# Changing a nanobody against an Erwinia DinI-like protein

The target was a DinI-like family protein from Erwinia.

Target sequence: MLLDVTINKESGLGKEKLQAFEAELHRQVIAVFPATKISVHESIESGFEMAGFTLESDRHALTRILQTTMQTFQIPY

Starting nanobody, numbered sequentially along the chain: DVQLQESGGGLVQAGGSLRLSCAASGSVSSFEAMGWWRQAPGKEREFVARIVVGSNTLLADSVKGRFTISIDSAENTLALQMNRLKPEDTAVYYCFAFRPGLYWGQGTQVTVSS

Predicted structure:
Amino acid sequence: MLLDVTINKESGLGKEKLQAFEAELHRQVIAVFPATKISVHESIESGFEMAGFTLESDRHALTRILQTTMQTFQIPY
Amino acid sequence: DVQLQESGGGLVQAGGSLRLSCAASGSVSSFEAMGWWRQAPGKEREFVARIVVGSNTLLADSVKGRFTISIDSAENTLALQMNRLKPEDTAVYYCFAFRPGLYWGQGTQVTVSS
Repeated sequence: MLLDVTINKESGLGKEKLQAFEAELHRQVIAVFPATKISVHESIESGFEMAGFTLESDRHALTRILQTTMQTFQIPY
Repeated sequence: DVQLQESGGGLVQAGGSLRLSCAASGSVSSFEAMGWWRQAPGKEREFVARIVVGSNTLLADSVKGRFTISIDSAENTLALQMNRLKPEDTAVYYCFAFRPGLYWGQGTQVTVSS
């Protein structure tokens, strides 16, 4: 189970805010999906991938966690 | 904000059963996920079970076949039925909910004596 999040580097997060975002995302995701590996990195593109989540209800819940965490950190989704 | 209140903990003999309940200040049907984590003395929190919308459940390997997680819409509670309890199930059990936002209860003590 993998959640891979790519943040557009022009979003201007800075190193500390990106680390805080990753920590909070991990905390919320692991509560519901304890076996998930989470990675966050910056690139010229943005996006996310949910590998190994085959149930639509799982994908929906994980998307909601990602959306709300990004919103809390003022990251465009 | 969501407030969560656990109940049903206590002392039980090994091999016995307990049923935990988690009451919520909002409708449990509005939560996108609910579940249970536990923490034994001197140990890190450990996942027990959770339910996602549509009766999608996951249980930790250590409790599969013994514990059942469910939503009781009529009582507006999350339940954890714990059967064939073992001393290693002794812990404080915490309810959580995601609505969005992650919310935790204060915990209820379960003690299983040999």

Every complex described here was modelled, and every binding outcome was predicted from those models rather than measured.

## 1. Mutant L58R+L102G

L58R+L102G was predicted to bind much more weakly than the starting design, which remained the current lead. In the lead, CDR2 residue L58 rested on P34 in a target loop, and CDR3 residue L102 lay against Q28 and A31 on a target helix. The mutant had no reliable modelled position on the target. Putting a charge beside proline and removing a nonpolar side chain could each have been costly.

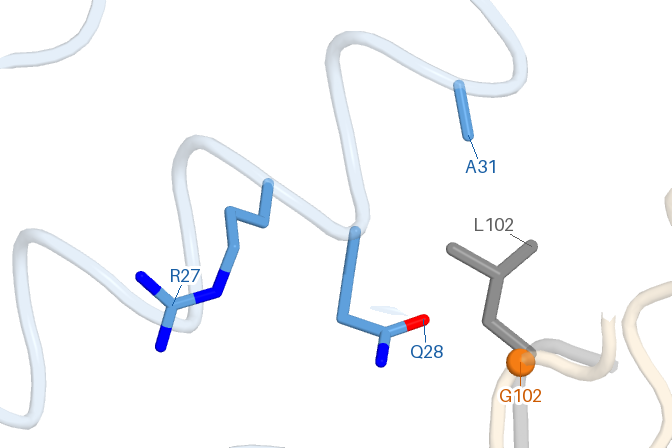
Binder change L102G near target R27, Q28 and A31, with the old side chain gray, the new one orange and target residues blue. The close-ups each come from a single predicted structure, whose polar contacts are dashed; the discussion ignores those that don't recur across predictions.

## 2. Mutant R50N+F98W

Predicted affinity was about the same for R50N+F98W, and the lead stayed. In CDR2, N50 kept the hydrogen bond to the backbone of target V32, but lost arginine's packing there and its salt bridge to target D58. In CDR3, W98 retained phenylalanine's packing on target R64 and I65, reached T68 and hydrogen-bonded to Q28. Binder L102 also gained contact with target R27. Gains and losses may have cancelled.

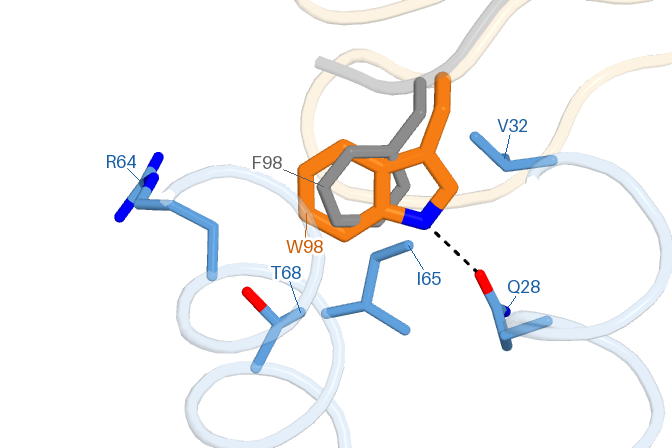
Binder change F98W among target Q28, V32, R64, I65 and T68.

## 3. Mutant E32N+A33L

The calculation strongly disfavored E32N+A33L, both in CDR1. Binder E32 had packed against target R64 and formed a salt bridge with it, while binder A33 sat on target V32. No dependable complex emerged for the mutant. Asparagine lacks the charge for that bridge, and leucine may have been too bulky for alanine's place.

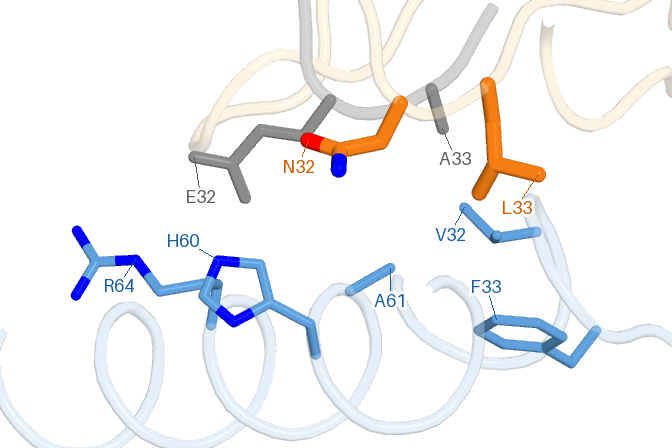
Binder changes E32N and A33L near target V32, F33, A61 and R64.

## 4. Mutant F96L+F98G

F96L+F98G was predicted to be very harmful. These CDR3 rings had covered neighboring target helices, F96 on A31 and V32, and F98 on R64 and I65. Without them, the model could not place the nanobody with confidence. The loss of broad nonpolar surface was a likely cause, although neither ring's share could be separated.

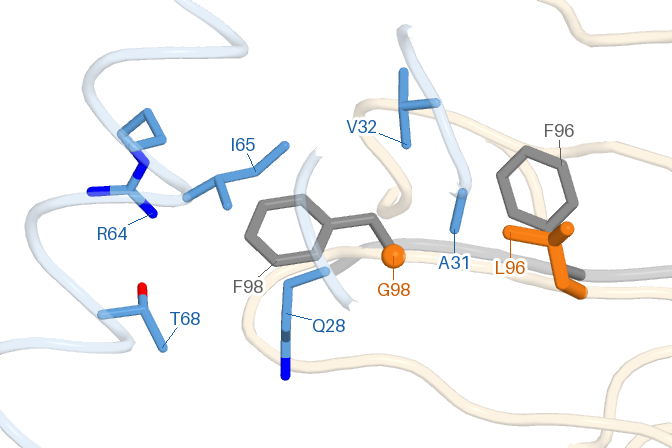
Binder changes F96L and F98G near target A31, V32, R64 and I65.

## 5. Mutant V52R+F98Y

With V52R+F98Y, predicted affinity was far lower, and the binding geometry became uncertain. CDR2 residue V52 had lain against target S57, where a long, charged arginine may have been hard to accommodate. Tyrosine preserved the ring that had packed on target R64 and I65, but added a hydroxyl that would need a partner if buried. Either change could have been responsible.

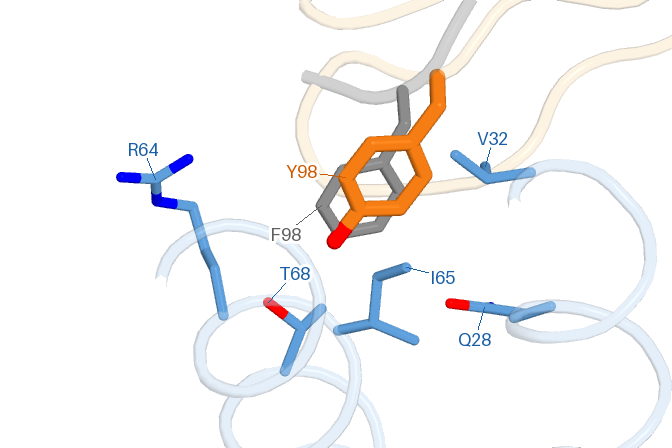
Binder change F98Y beside target Q28, R64, I65 and T68.

## 6. Mutant F96Y+L102F

F96Y+L102F was predicted to bind more weakly. Binder Y96 still packed on target A31 and V32 and added a hydrogen bond to the A31 backbone. Binder F102 kept leucine's contacts with target Q28 and A31 and extended to V32 and I65. However, CDR3 residue P100 came away from target T68. The larger side chains may have shifted the loop, showing that new contacts need not mean a better fit.

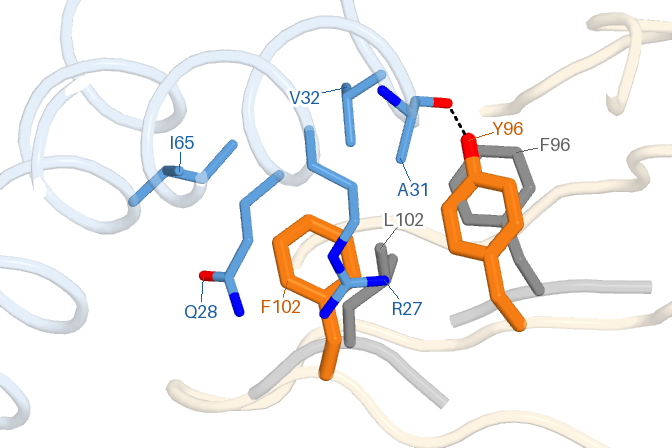
Binder changes F96Y and L102F near target Q28, A31, V32 and I65.

## 7. Mutant N56D+F96Y

N56D+F96Y was also disfavored by the calculation. In CDR2, N56 had hydrogen-bonded to target S57 and D58, whereas D56 only grazed target L55. Aspartate lacks asparagine's donor group and may have been repelled by D58. Binder Y96 again added a hydrogen bond to the backbone of target A31, but neither mutant containing it matched the lead.

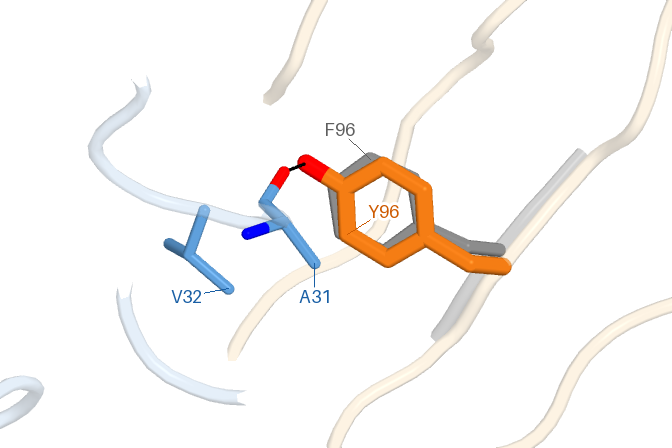
Binder change F96Y against target A31 and V32.

## 8. Mutant V52L+N56K

Predicted affinity was lower for V52L+N56K. Binder L52 spread beyond valine's contact with target S57 onto D58 and A61. Binder K56 gave up the hydrogen bonds to target S57 and D58 and leaned on L55 instead. A positive charge thus found no salt bridge with D58, suggesting that asparagine's length and hydrogen-bonding geometry suited this site better than either charge.

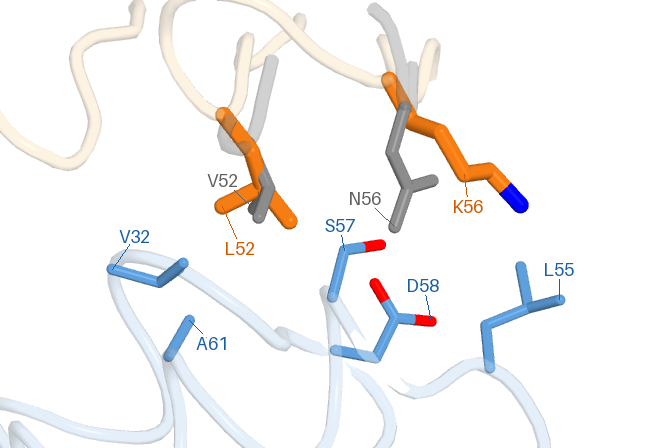
Binder changes V52L and N56K near target L55, S57, D58 and A61.

## 9. Mutant V52I+S55A

V52I+S55A was predicted to bind more tightly and became the current lead. Binder I52 packed on target A61, where valine had contacted S57. Nearby in CDR2, S55 had made no lasting contact, and A55 just brushed target S57. Isoleucine keeps valine's branching near the backbone while adding a carbon, which may have suited the small nonpolar A61. The mutant did not reveal which change supplied the gain.

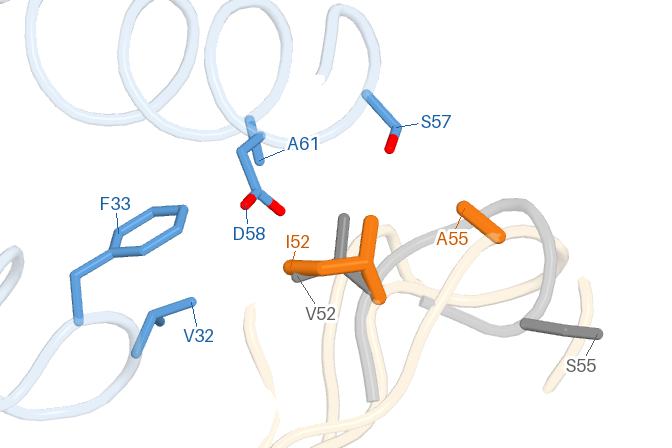
Binder changes V52I and S55A near target F33, S57, D58 and A61.

## 10. Mutant R99F+P100R

The calculation favored R99F+P100R, and both CDR3 changes were carried forward into a new lead. Neither arginine nor phenylalanine at binder position 99 made steady contact with the target, and R100 only skimmed target T68, on which proline had packed. Elsewhere, binder F98 gained packing on T68, and binder I52 on target S57. The changed residues' own contacts did not explain the gain; replacing the rigid proline may have let the loop settle differently.

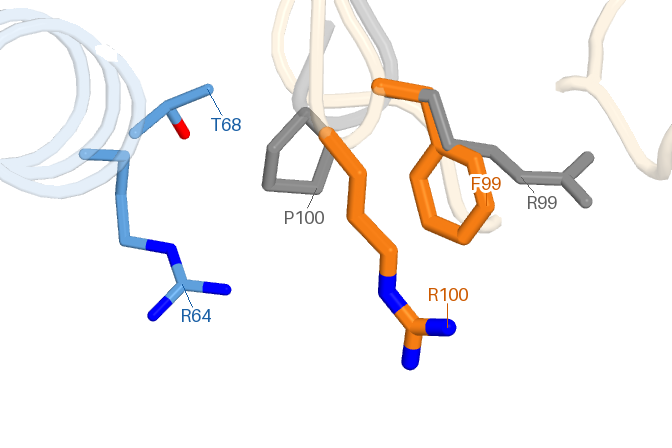
Binder changes R99F and P100R near target R64 and T68.

## 11. Mutant F31M+E32D

F31M+E32D was predicted to be harmless but brought no gain, so it was not kept. Binder position 31 in CDR1 had no persistent target contact with either side chain. Binder D32, although shorter than glutamate, preserved both the packing and the salt bridge with target R64. The site appeared to accept either acid.

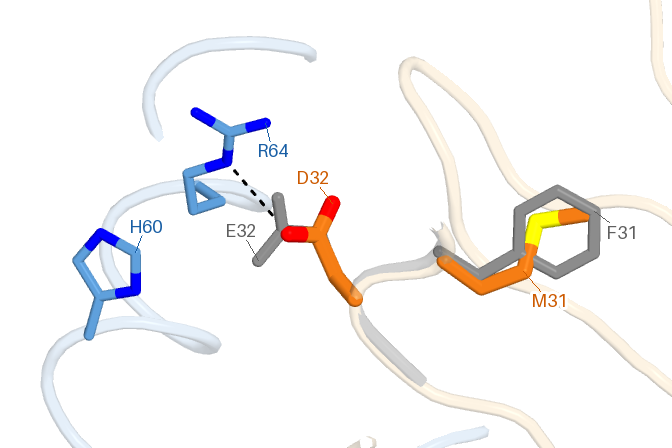
Binder changes F31M and E32D near target H60 and R64.

## 12. Mutant I52L+L102I

I52L+L102I was predicted to be harmful. In the current lead, binder I52 lay against target F33, S57 and A61; leucine exchanged the S57 contact for D58. Binder I102 kept target Q28 but lost A31, and framework residue W37 lost its packing on target P34. Since leucine and isoleucine are isomers, the result pointed to side-chain shape at one or both positions.

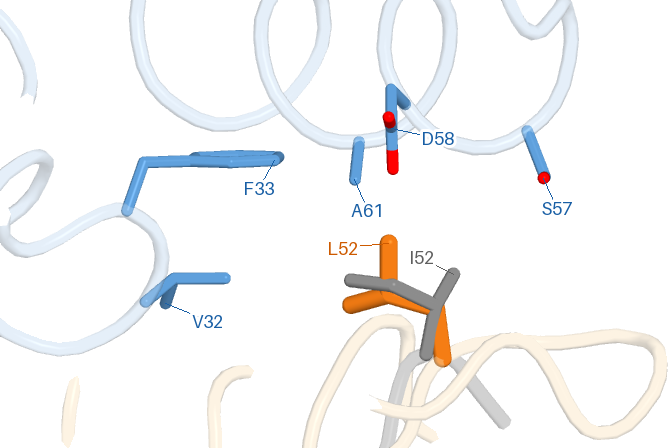
Binder change I52L among target F33, S57, D58 and A61.

## 13. Mutant I52E+N56E

Predicted affinity was much lower for I52E+N56E. Binder E52 lost isoleucine's packing on target F33, S57 and A61 and pressed against D58, bringing like charges together. Binder E56 lost asparagine's hydrogen bonds to target S57 and D58 and found no stable replacement. Repulsion and lost contacts probably both contributed.

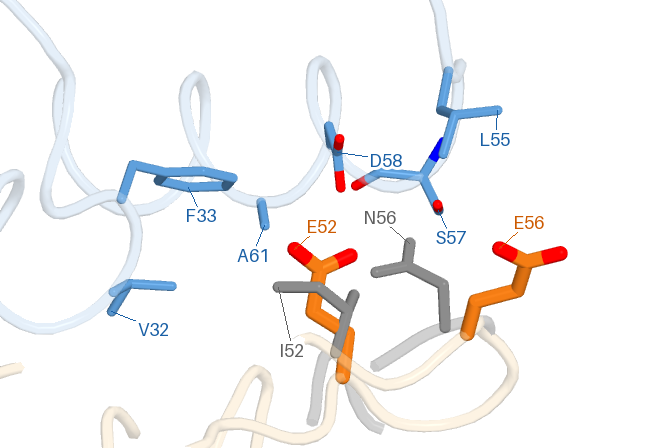
Binder changes I52E and N56E near target F33, S57, D58 and A61.

## 14. Mutant E32D+G101S

E32D+G101S left predicted affinity essentially unchanged, and the lead stood. Binder D32 again held the salt bridge to target R64. In CDR3, G101 had made glancing contact with target Q28 and T68, and serine retained only the light touch on Q28. This peripheral position seemed to have room for a small side chain.

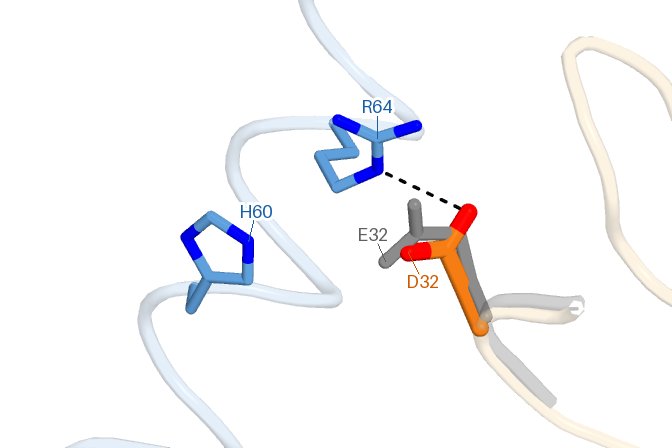
Binder change E32D beside target H60 and R64.

## 15. Mutant R50D+I52L

R50D+I52L was strongly disfavored, and no trustworthy binding arrangement was found. Binder R50 had packed on target V32 and F33, hydrogen-bonded to the V32 backbone and paired with D58. Neutral asparagine had been tolerated here alongside F98W, but aspartate would put a negative charge near D58. That was a plausible cause, though leucine at binder position 52 had also appeared in mutants predicted to bind more weakly.

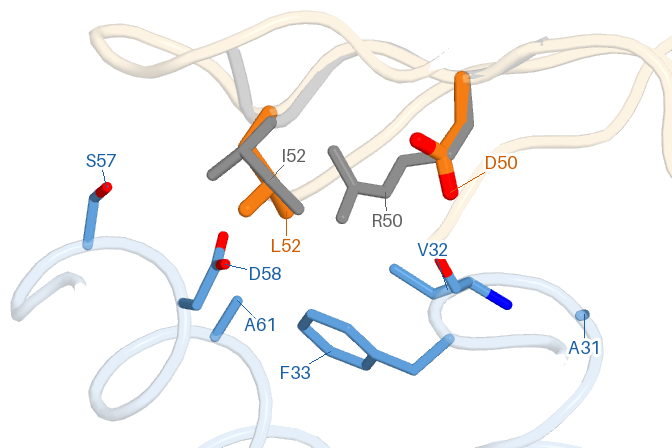
Binder changes R50D and I52L, overlaid on the current lead's pose, near target V32, F33, D58 and A61.

## 16. Mutant I52V+R100M

The calculation rated I52V+R100M about equal to the current lead, which was retained. Binder V52 kept target S57 but lost F33 and A61. Binder M100 grazed target T68 much as arginine had, and binder F98 gained packing on target Q28. Neither isoleucine's extra reach nor the charge at position 100 appeared essential, although the changes could have offset each other.

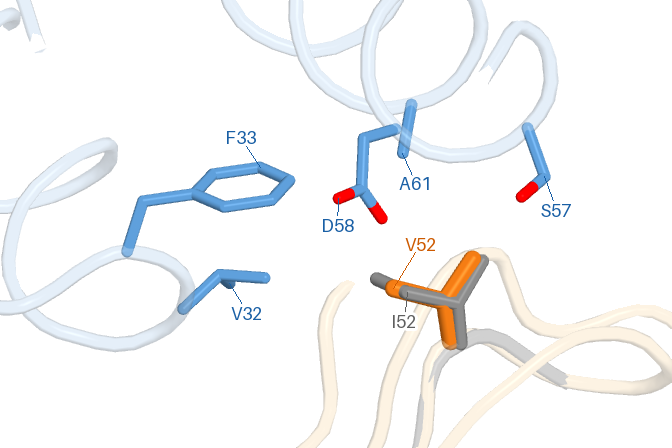
Binder change I52V near target F33, S57 and A61.

## 17. Mutant A55L+F98N

A55L+F98N was predicted to bind more weakly. Binder L55 packed on target S57, which alanine had only brushed. Binder N98 hydrogen-bonded to target Q28 and kept I65, but lost the ring's contacts with R64 and T68. Elsewhere, binder E32 gained target A61, binder I52 moved from target S57 to D58, and binder L58 left target P34. A small polar group may have been a poor substitute for the ring, though the bulkier L55 could also have displaced CDR2.

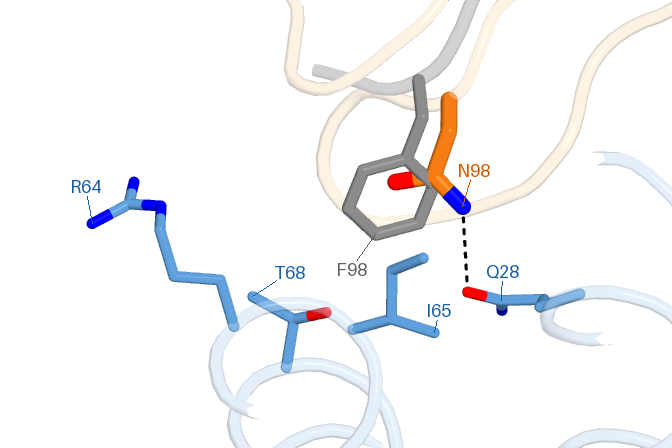
Binder change F98N among target Q28, R64, I65 and T68.

## 18. Mutant A33R+F98H

A33R+F98H was predicted to be very harmful, leaving the nanobody without a well-defined placement. Arginine brought bulk and charge to where binder A33 had sat against target V32, and histidine put a smaller, more polar ring where binder F98 had covered target R64, I65 and T68. As with A33L, crowding at position 33 was plausible, but the accompanying change prevented a firm conclusion.

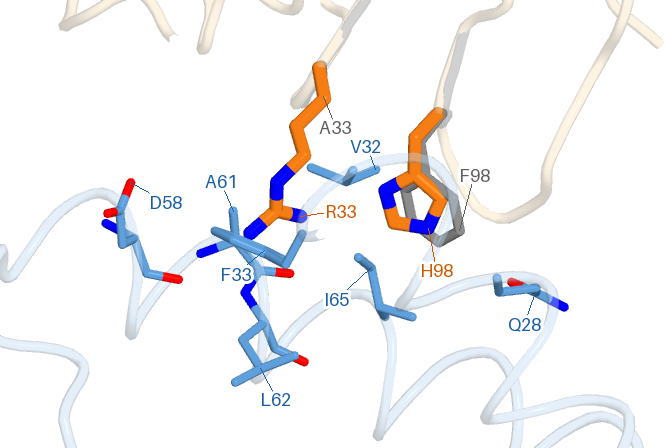
Binder changes A33R and F98H, overlaid on the current lead's pose, near target V32, F33, A61 and I65.

## 19. Mutant E32D+A55S

E32D+A55S was predicted to bind about as tightly as the current lead and was not adopted. Binder D32 maintained the salt bridge to target R64. The restored binder S55 hydrogen-bonded to target S57, while binder R50 lost its salt bridge to target D58. As in mutant 2, that bridge disappeared without a net predicted cost, perhaps because a new contact compensated.

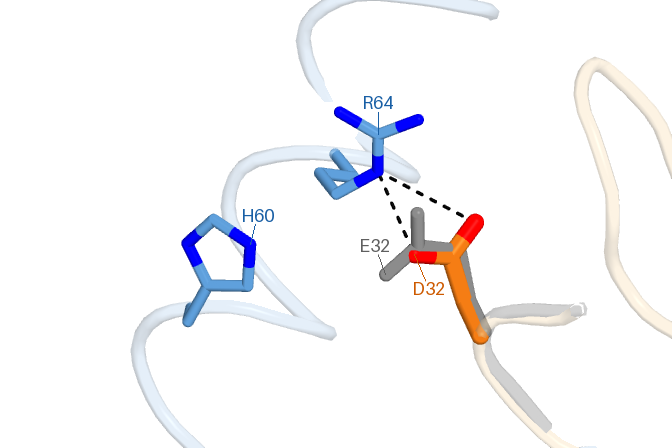
Binder change E32D near target H60 and R64.

## The best design and what the target wanted

The best design was mutant 10, which carried V52I+S55A+R99F+P100R. It had a confidently modelled interface and was predicted to bind much more tightly than the starting nanobody.

Final sequence: DVQLQESGGGLVQAGGSLRLSCAASGSVSSFEAMGWWRQAPGKEREFVARIIVGANTLLADSVKGRFTISIDSAENTLALQMNRLKPEDTAVYYCFAFFRGLYWGQGTQVTVSS

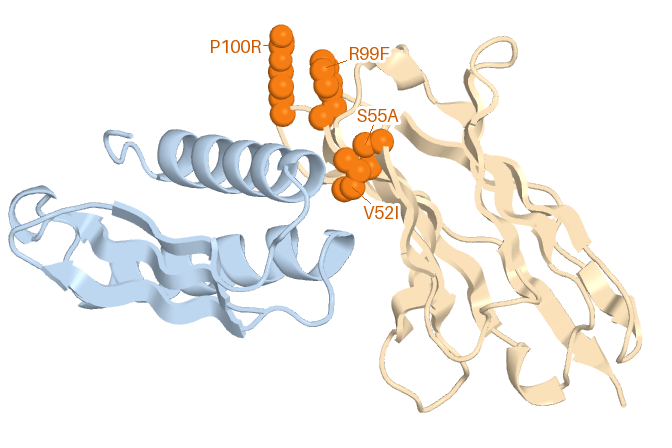
The whole final complex, with the target pale blue, the binder pale orange and the side chains that differ from the start as orange spheres.

The predictions favored nonpolar coverage of the target's I30 to P34 stretch. Framework W37 packed on target I30, A31 and P34 and hydrogen-bonded to the A31 backbone, while framework F47 and W104 covered P34 and A31, respectively; these framework residues were never varied. Around them, the favored binder residues were a small A33 and an aromatic F96 against target V32, with L58 on target P34 and L102 on target Q28 and A31.

Along the target helix bearing R64, I65 and T68, the calculation favored a large hydrophobic ring at binder position 98, phenylalanine or possibly tryptophan, and either acid at binder position 32 to pair with R64. Near target S57, D58 and A61, it favored isoleucine or valine at binder position 52 and asparagine at 56, with alanine or serine at 55. Binder R50 supplied packing and a backbone hydrogen bond, although its salt bridge seemed replaceable. F99 and R100 were favored as a pair despite making little direct contact.

The disfavored mutants suggested avoiding acids at binder positions 50, 52 and 56 near target D58, as well as leucine or arginine at 52, lysine at 56, bulk at 33, tyrosine at 96, and small or more polar replacements at 98. Because every mutant combined changes, these single-position preferences remained inferences. Overall, the predictions favored preserving the closely fitted nonpolar center and its polar partners while making modest adjustments at the loop edges.